The target is PhoB, the phosphate regulon transcriptional regulatory protein, from Bacillota; the sequence may cover just one domain.

Target sequence: MVRIEAVLRRTASRCGKLTFTGLTIKPAKGEAQVDGAPLELTNFEFRLLHMFMQHPGQILSRTQILDTIYENNEKAVTERTIDVHIKNLREKIKEKTPKDYIQTVRGMGYKFAAN

The binder is a nanobody, numbered sequentially along its chain rather than by an antibody scheme.

Starting sequence: QVQLQESGGGLVQAGGSLRLSCAASGTKFYPYRMGWYRQAPGKEREFVAAIVWDGRESYADSVKGRFTISRDNAKNTVYLQMNSLKPEDTAVYYCAVYIRDRETGDSEWYWGQGTQVTVSS

Backbone model:
């Protein structure tokens, strides 16, 4: 039973796909694209994008973002600031599409919303 | 300043074909990426197709195999050949281009005014 569930979860993750208004990721493969074009993301940028797409419309503080991405607080020794990583992710998206997916909510954090 | 002019829209019966054109002017840089987006009444604008300056193409799943994008860098013009048209392809089609100004470091998206495509059954 446990082996079957683990295999099914891994298989579903490998076939899993999240799509939001022209933006698509395949978490099991670490692949991302927008408007049909591949996004060349770092591992951390991909994890940020994946996290945002799982919480559409929710304002996430920097602390919530970090807690979600790093389950065991492993990031303390390798962290850059969240703002820099999000800026880099947004610039890579801007090269492929005029759509703005990750929005700054001043004084509160960031929100994933397509316009 | 950059200006985009679309043309080639119109009314066509289902199964028919149209060819859209979009010419970019007011810039000395090749657009890095040129593409087509469409918006039907009451719906959000959606991606249709895009082509990079080096010829790499991308398409929305809904148009793959029916639409072909191309560009003429000498004329700063992008084309969309639309075959096997369906009523659900009815929309205003917008040209969009991403231009990198390598002298100033500025990069921006520019939009055309749109051209209507209507596919009757």
């Amino acid at each position: 039973m446990v082996r079957i569930e683990a295999v099914l979860r891994r298989t579903a993750s490998r076939c899993g796909k999240l799509t939001f208004t022209g933006l698509t990721i395949k978490p099991a493969k670490g692949e991302a694209q927008v408007d049909g074009a591949p996004l060349e993301l770092t591992n951390f940028e991909f994890r940020l994008l994946h996290m945002f797409m799982q919480h559409p419309g929710q304002i996430l503080s920097r602390t919530q973002i970090l807690d979600t991405i790093y389950e065991n607080n492993e990031k303390a020794v390798t962290e850059r600031t969240i703002d820099v990583h999000i800026k880099n992710l947004r610039e890579k998206i801007k090269e492929k599409t005029p759509k703005d997916y990750i929005q700054t909510v001043r004084g509160m954090g960031y929100k994933f919303a397509a316009n | 300043q950059v200006q985009l002019q679309e043309s080639g829209g119109g009314l066509v019966q289902a199964g028919g074909s149209l060819r859209l054109s979009c010419a970019a002017s007011g810039t000395k840089f090749y657009p890095y990426r040129m593409g087509w987006y469409r918006q039907a009444p009451g719906k959000e604008r959606e991606f249709v197709a895009a082509i990079v300056w080096d010829g790499r193409e991308s398409y929305a799943d809904s148009v793959k195999g029916r639409f072909t994008i191309s560009r003429d860098n000498a004329k700063n013009t992008v084309y969309l050949q639309m075959n096997s048209l369906k009523p659900e392809d009815t929309a205003v089609y917008y040209c969009a281009v991403y231009i990198r100004d390598r002298e100033t470091g500025d990069s921006e998206w520019y939009w055309g005014q749109g051209t209507q495509v209507t596919v009757s059954s």

The site combines the target's helical K94, E95 and K96 with its loop residues T21, D35, G36, A37, T97, P98 and K99. Every structure, gain, loss and neutral effect here is computed, not measured. Substitutions are always in the binder, and each mutant is made from and compared with the parent sequence, the best design so far.

Does Y98→F gain or lose predicted affinity? This CDR3 tyrosine rests against target K94 and E95. Neither: predicted affinity is conserved, and the parent sequence stays. Phenylalanine touches the same two residues, so the hydroxyl seems dispensable.

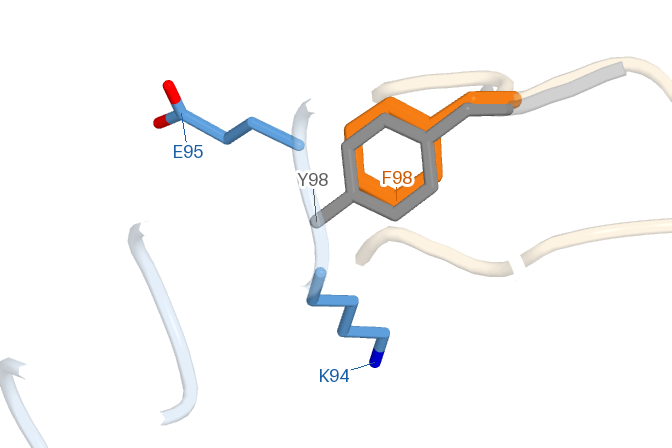
Y98→F beside target K94 and E95, with the old binder laid onto the new pose; old side chains are gray, new ones orange and target residues blue. Each close-up shows one of several predicted models, with close polar atoms joined by dashes; the text goes by what most predictions agree on, which may be fewer bonds.

With W53→R, would the modelled binder hold on more firmly? This CDR2 tryptophan has no stable contact with the target. Yes, it is predicted to hold more firmly, and W53→R is carried forward. Arginine makes no stable contact either, and binder R100 loses its salt bridge to target E95, so the contacts do not explain the gain.

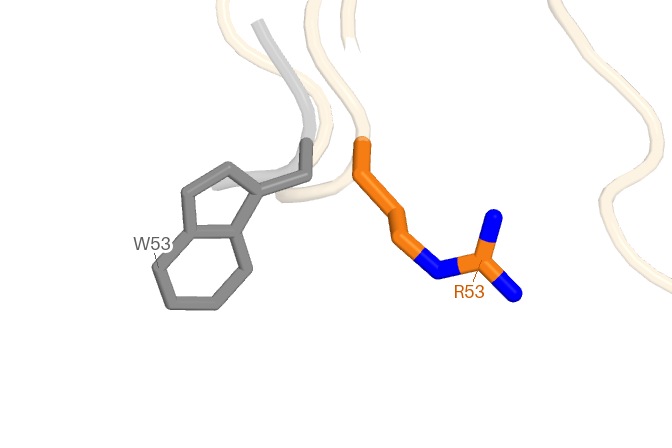
W53→R, with no target residue near enough to draw.

Which is predicted to bind more strongly, R33→Y or the parent sequence? In CDR1, R33 hydrogen-bonds to the backbone of target D35 and K96 and lies against K96. The parent sequence is predicted to be far stronger. The mutant finds no reliable pose, probably because a stiff ring cannot reproduce arginine's flexible reach and multiple hydrogen-bond donors.

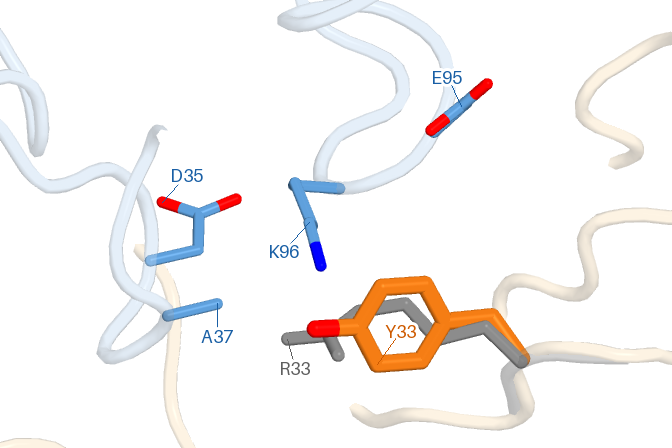
R33→Y laid onto the earlier pose, near target D35, A37, E95 and K96.

Does S58→N compromise predicted binding? This CDR2 serine sits against target G36. It doesn't; predicted binding strengthens, and S58→N joins the parent sequence. Asparagine still touches G36, hydrogen-bonds to its backbone and also reaches target A37. The longer polar side chain seems well matched to this loop's accessible backbone.

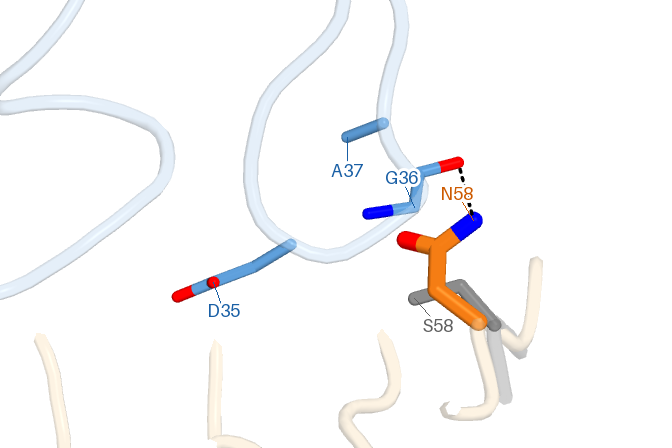
S58→N beside target D35, G36 and A37.

Does predicted affinity rise or fall with E57→A? This CDR2 glutamate makes no lasting target contact. It stays about level, and the substitution is not kept. Alanine makes none either, suggesting that this side chain matters little to the interface.

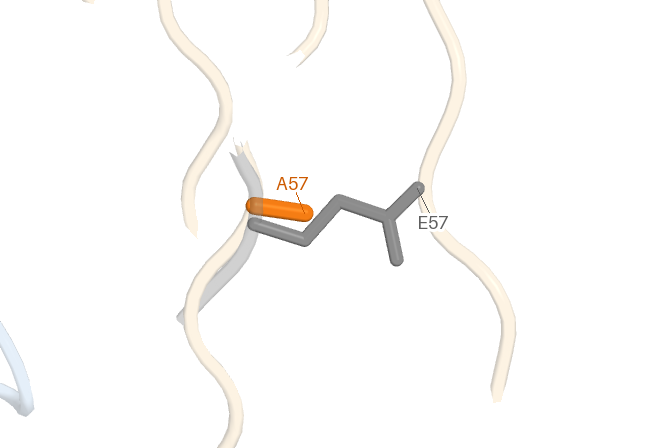
E57→A, with no target residue within drawing range.

Would K28→G give a firmer modelled grip? K28, in CDR1, has no regular partner on the target. No, the predicted grip is about as firm as before, and the parent sequence stands. Glycine also stays clear of the target, so there is apparently little to lose.

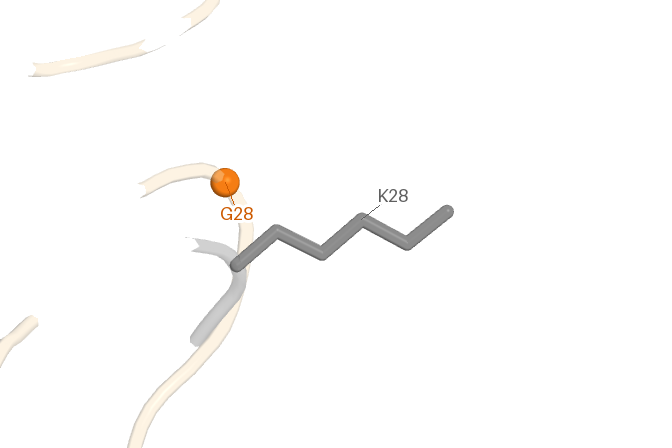
K28→G, with no target residue close enough to show.

How does K28→G/Y98→L/D106→K rank against the parent sequence? Y98 touches target K94 and E95, while K28 and CDR3's D106 lack stable contacts. The mutant is predicted to bind more strongly, and all three substitutions are carried forward. L98 touches only E95, and G28 and K106 gain no partners. Binder R100 regains its salt bridge to E95, which may help, although binder R56 now approaches the like-charged target K96. K28→G was neutral alone, but no single substitution can be credited.

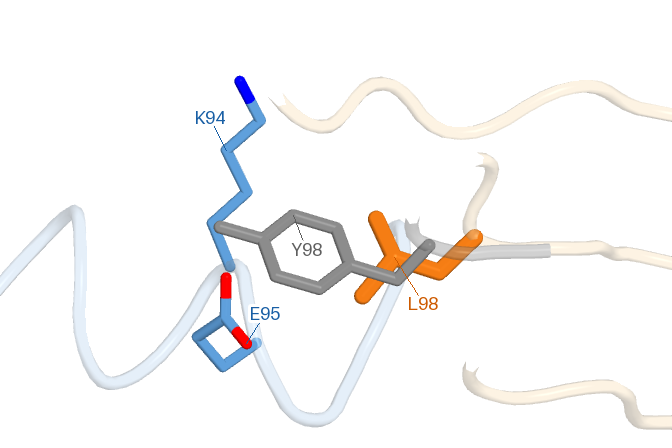
Y98→L beside target K94 and E95.

Does N58→L/E108→Q/W109→V harm predicted binding? N58 holds target G36 and A37. In CDR3, E108 only grazes target K94, while W109 hydrogen-bonds to the backbone of K94 and T97 and lies against target K96, T97 and P98. Yes, predicted binding is severely compromised, and no convincing pose emerges. Losing both the asparagine amide and the broad tryptophan ring is a plausible cause, though their effects cannot be separated here.

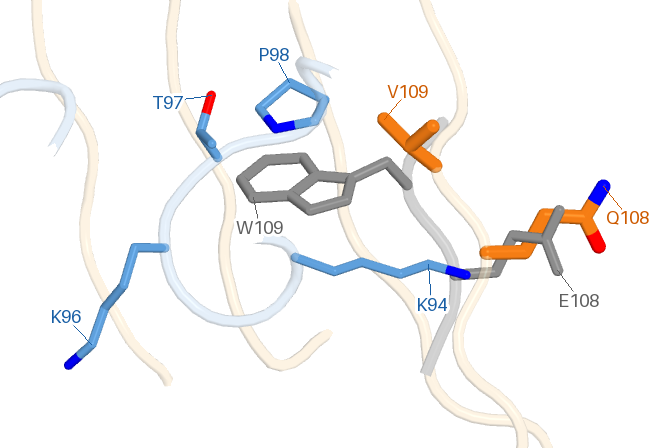
W109→V and E108→Q near target K94, K96, T97 and P98.

Is predicted affinity gained or lost with P31→V? This CDR1 proline has no persistent target contact. It is lost, and the parent sequence remains. Valine adds no contact, so the interface offers no explanation; proline may help shape the loop that carries binder R33.

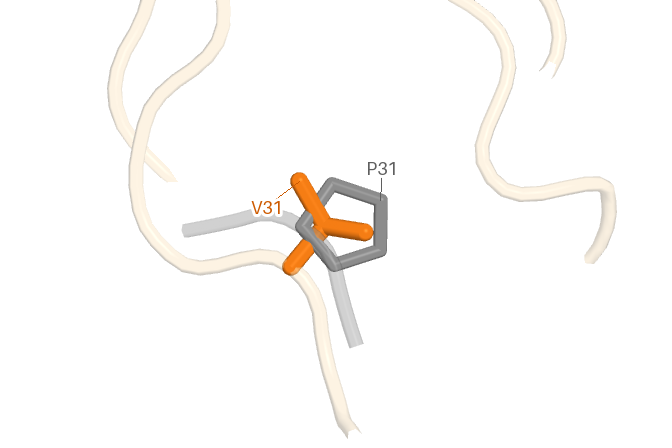
P31→V, with no target residue near enough to appear.

With R100→Y, would the binder be expected to hold on more firmly? R100, in CDR3, forms a salt bridge with target E95. No, less firmly, by prediction. Tyrosine has no stable contact and cannot pair its charge with glutamate. That probably accounts for the loss, although W53→R improved while losing the same bridge.

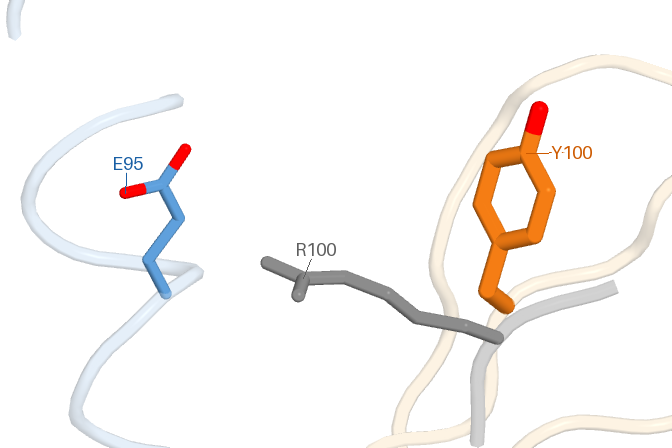
R100→Y beside target E95.

Which has the stronger predicted binding, L98→P or the parent sequence? L98 leans on target E95. The parent sequence does, by a wide margin. Proline scarcely reaches E95. Binder R33 loses its packing on target K96, and binder Y37 its packing on target D35 and K99. New hydrogen bonds, from R33 to the D35 backbone and from binder S107 to target E91, do not compensate. Proline likely distorts the base of CDR3 and shifts the interface.

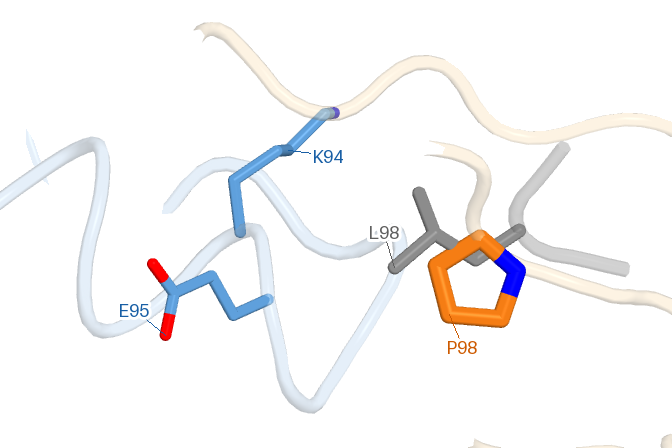
L98→P beside target K94 and E95.

Is predicted binding compromised by E108→T? E108 just brushes target K94. No, predicted binding is intact, but with no gain the parent sequence stays. Threonine has no stable contact, suggesting that the glutamate contributes little, despite forming a salt bridge with K94 in the starting design.

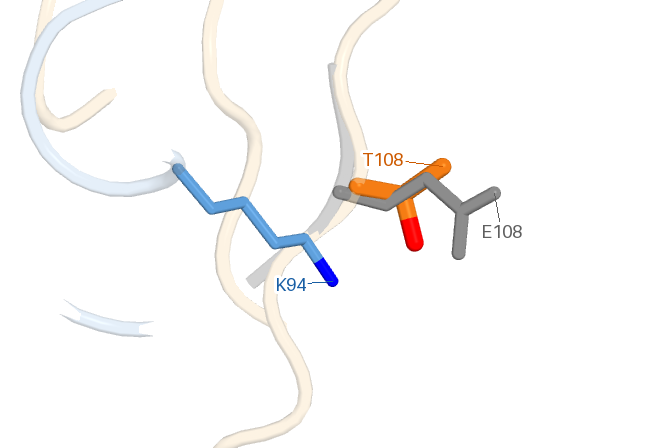
E108→T near target K94.

Does R33→E raise or lower predicted affinity? R33 now hydrogen-bonds to the backbone of target E95 and lies against K96, despite their like charges. Predicted affinity falls sharply, and the mutant has no dependable pose. Glutamate might seem a good partner for lysine, but it cannot donate hydrogen bonds to backbone carbonyls. As with tyrosine, losing arginine's reach and donors is the likely problem.

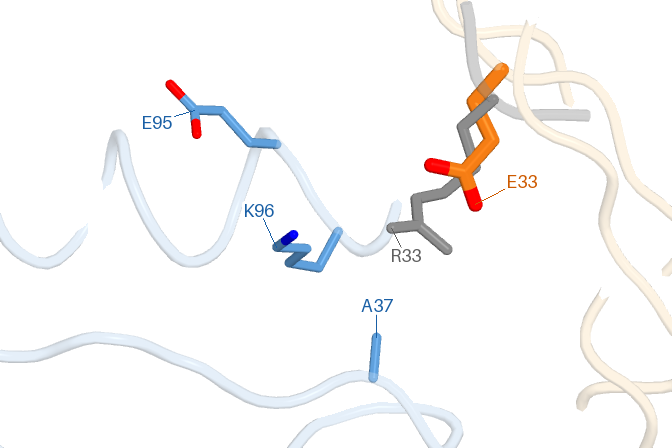
R33→E near target A37, E95 and K96.

Would Y32→H/R33→K/L98→Y tighten the modelled hold? CDR1's Y32 skims target E95, R33 engages the E95 backbone and K96, and L98 rests on E95. No, the predicted hold is looser. H32 has no stable contact, K33 hydrogen-bonds to the K96 backbone without packing there, and Y98 touches K94 and E95. Binder Y37, R56 and N58 lose their contacts with target K99, K96 and A37, respectively. Lysine may replace arginine only partly, but any of the three substitutions could contribute.

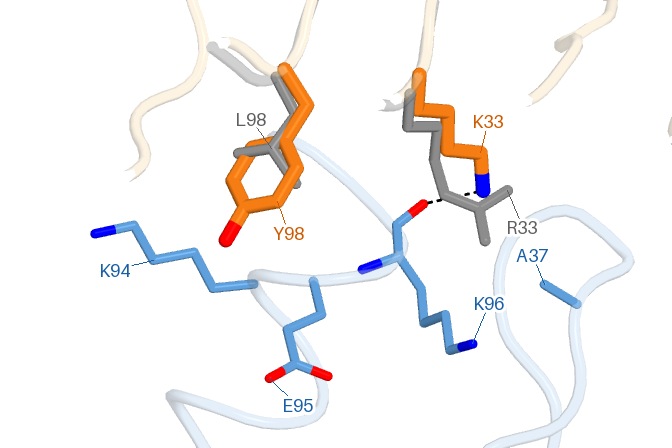
R33→K and L98→Y near target A37, K94, E95 and K96.

How does W109→M compare with the parent sequence? W109 hydrogen-bonds to the backbone of target K94 and T97 and covers K96, T97 and P98. The parent sequence is predicted to bind far more strongly, and the mutant settles into no credible pose. Methionine is hydrophobic but lacks the flat ring and its NH donor, so hydrophobicity alone appears insufficient.

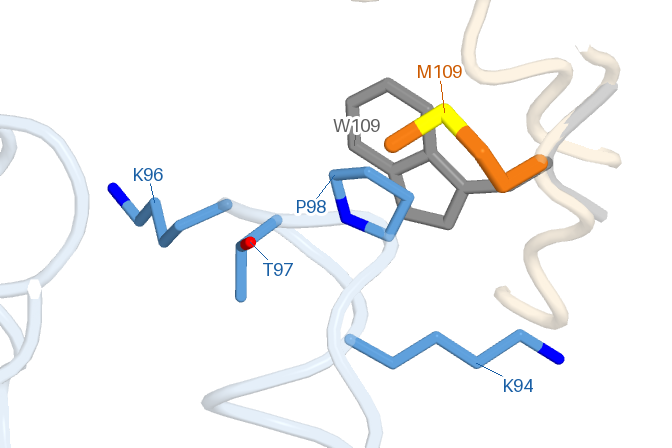
W109→M laid onto the earlier pose, near target K94, K96, T97 and P98.

Does L98→F/S107→G/W109→S weaken predicted binding? L98 touches target E95, the backbone of CDR3's S107 hydrogen-bonds to target K94, and W109 spans K94 and K96 through P98. Yes, predicted binding suffers greatly, with no trustworthy pose. Losing tryptophan could be enough, since W109→M fares similarly and phenylalanine was tolerated at 98 earlier, but the other substitutions may contribute.

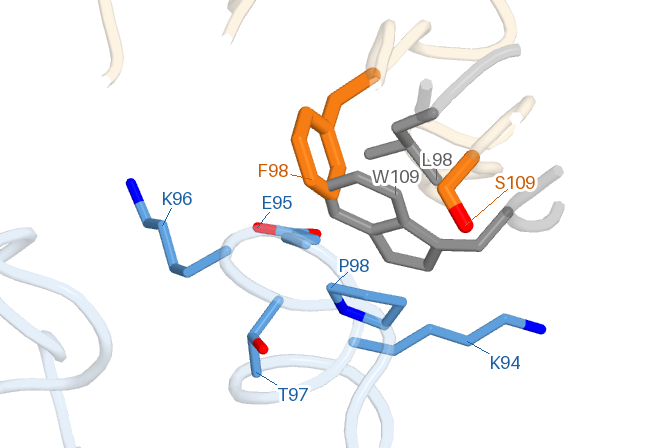
W109→S and L98→F near target K94, E95, K96, T97 and P98.

The best design carries K28→G/W53→R/S58→N/Y98→L/D106→K. Its predicted binding is far better than that of the starting design, with moderate confidence in the modelled interface.

Final sequence: QVQLQESGGGLVQAGGSLRLSCAASGTGFYPYRMGWYRQAPGKEREFVAAIVRDGRENYADSVKGRFTISRDNAKNTVYLQMNSLKPEDTAVYYCAVLIRDRETGKSEWYWGQGTQVTVSS

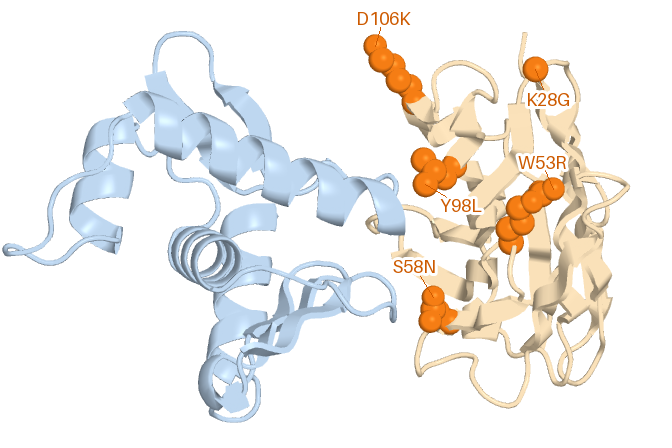
The final complex, with the target pale blue, the binder pale orange and side chains that differ from the start as orange spheres.

For this target, the predictions favor side chains that hydrogen-bond to its backbone while packing against it. Binder W109 and R33 appear to carry the interface along target K94 through P98, one with a broad ring and the other with a long, donor-rich side chain. Asparagine at binder 58 suits the target's G36 and A37, and arginine at 100 pairs with target E95. Binder 98 accommodates leucine or an aromatic ring. Framework Y37, F47 and W111 add packing on target D35, P98 and K99, though they were never varied.

Binder 28, 57 and 108 tolerate the substitutions tried, and arginine is favored over tryptophan at 53 for reasons the contacts leave unclear. The predictions argue against replacing binder W109, R33, R100 or P31, putting proline at 98, or trading a backbone hydrogen bond for an apparent charge match with target K96.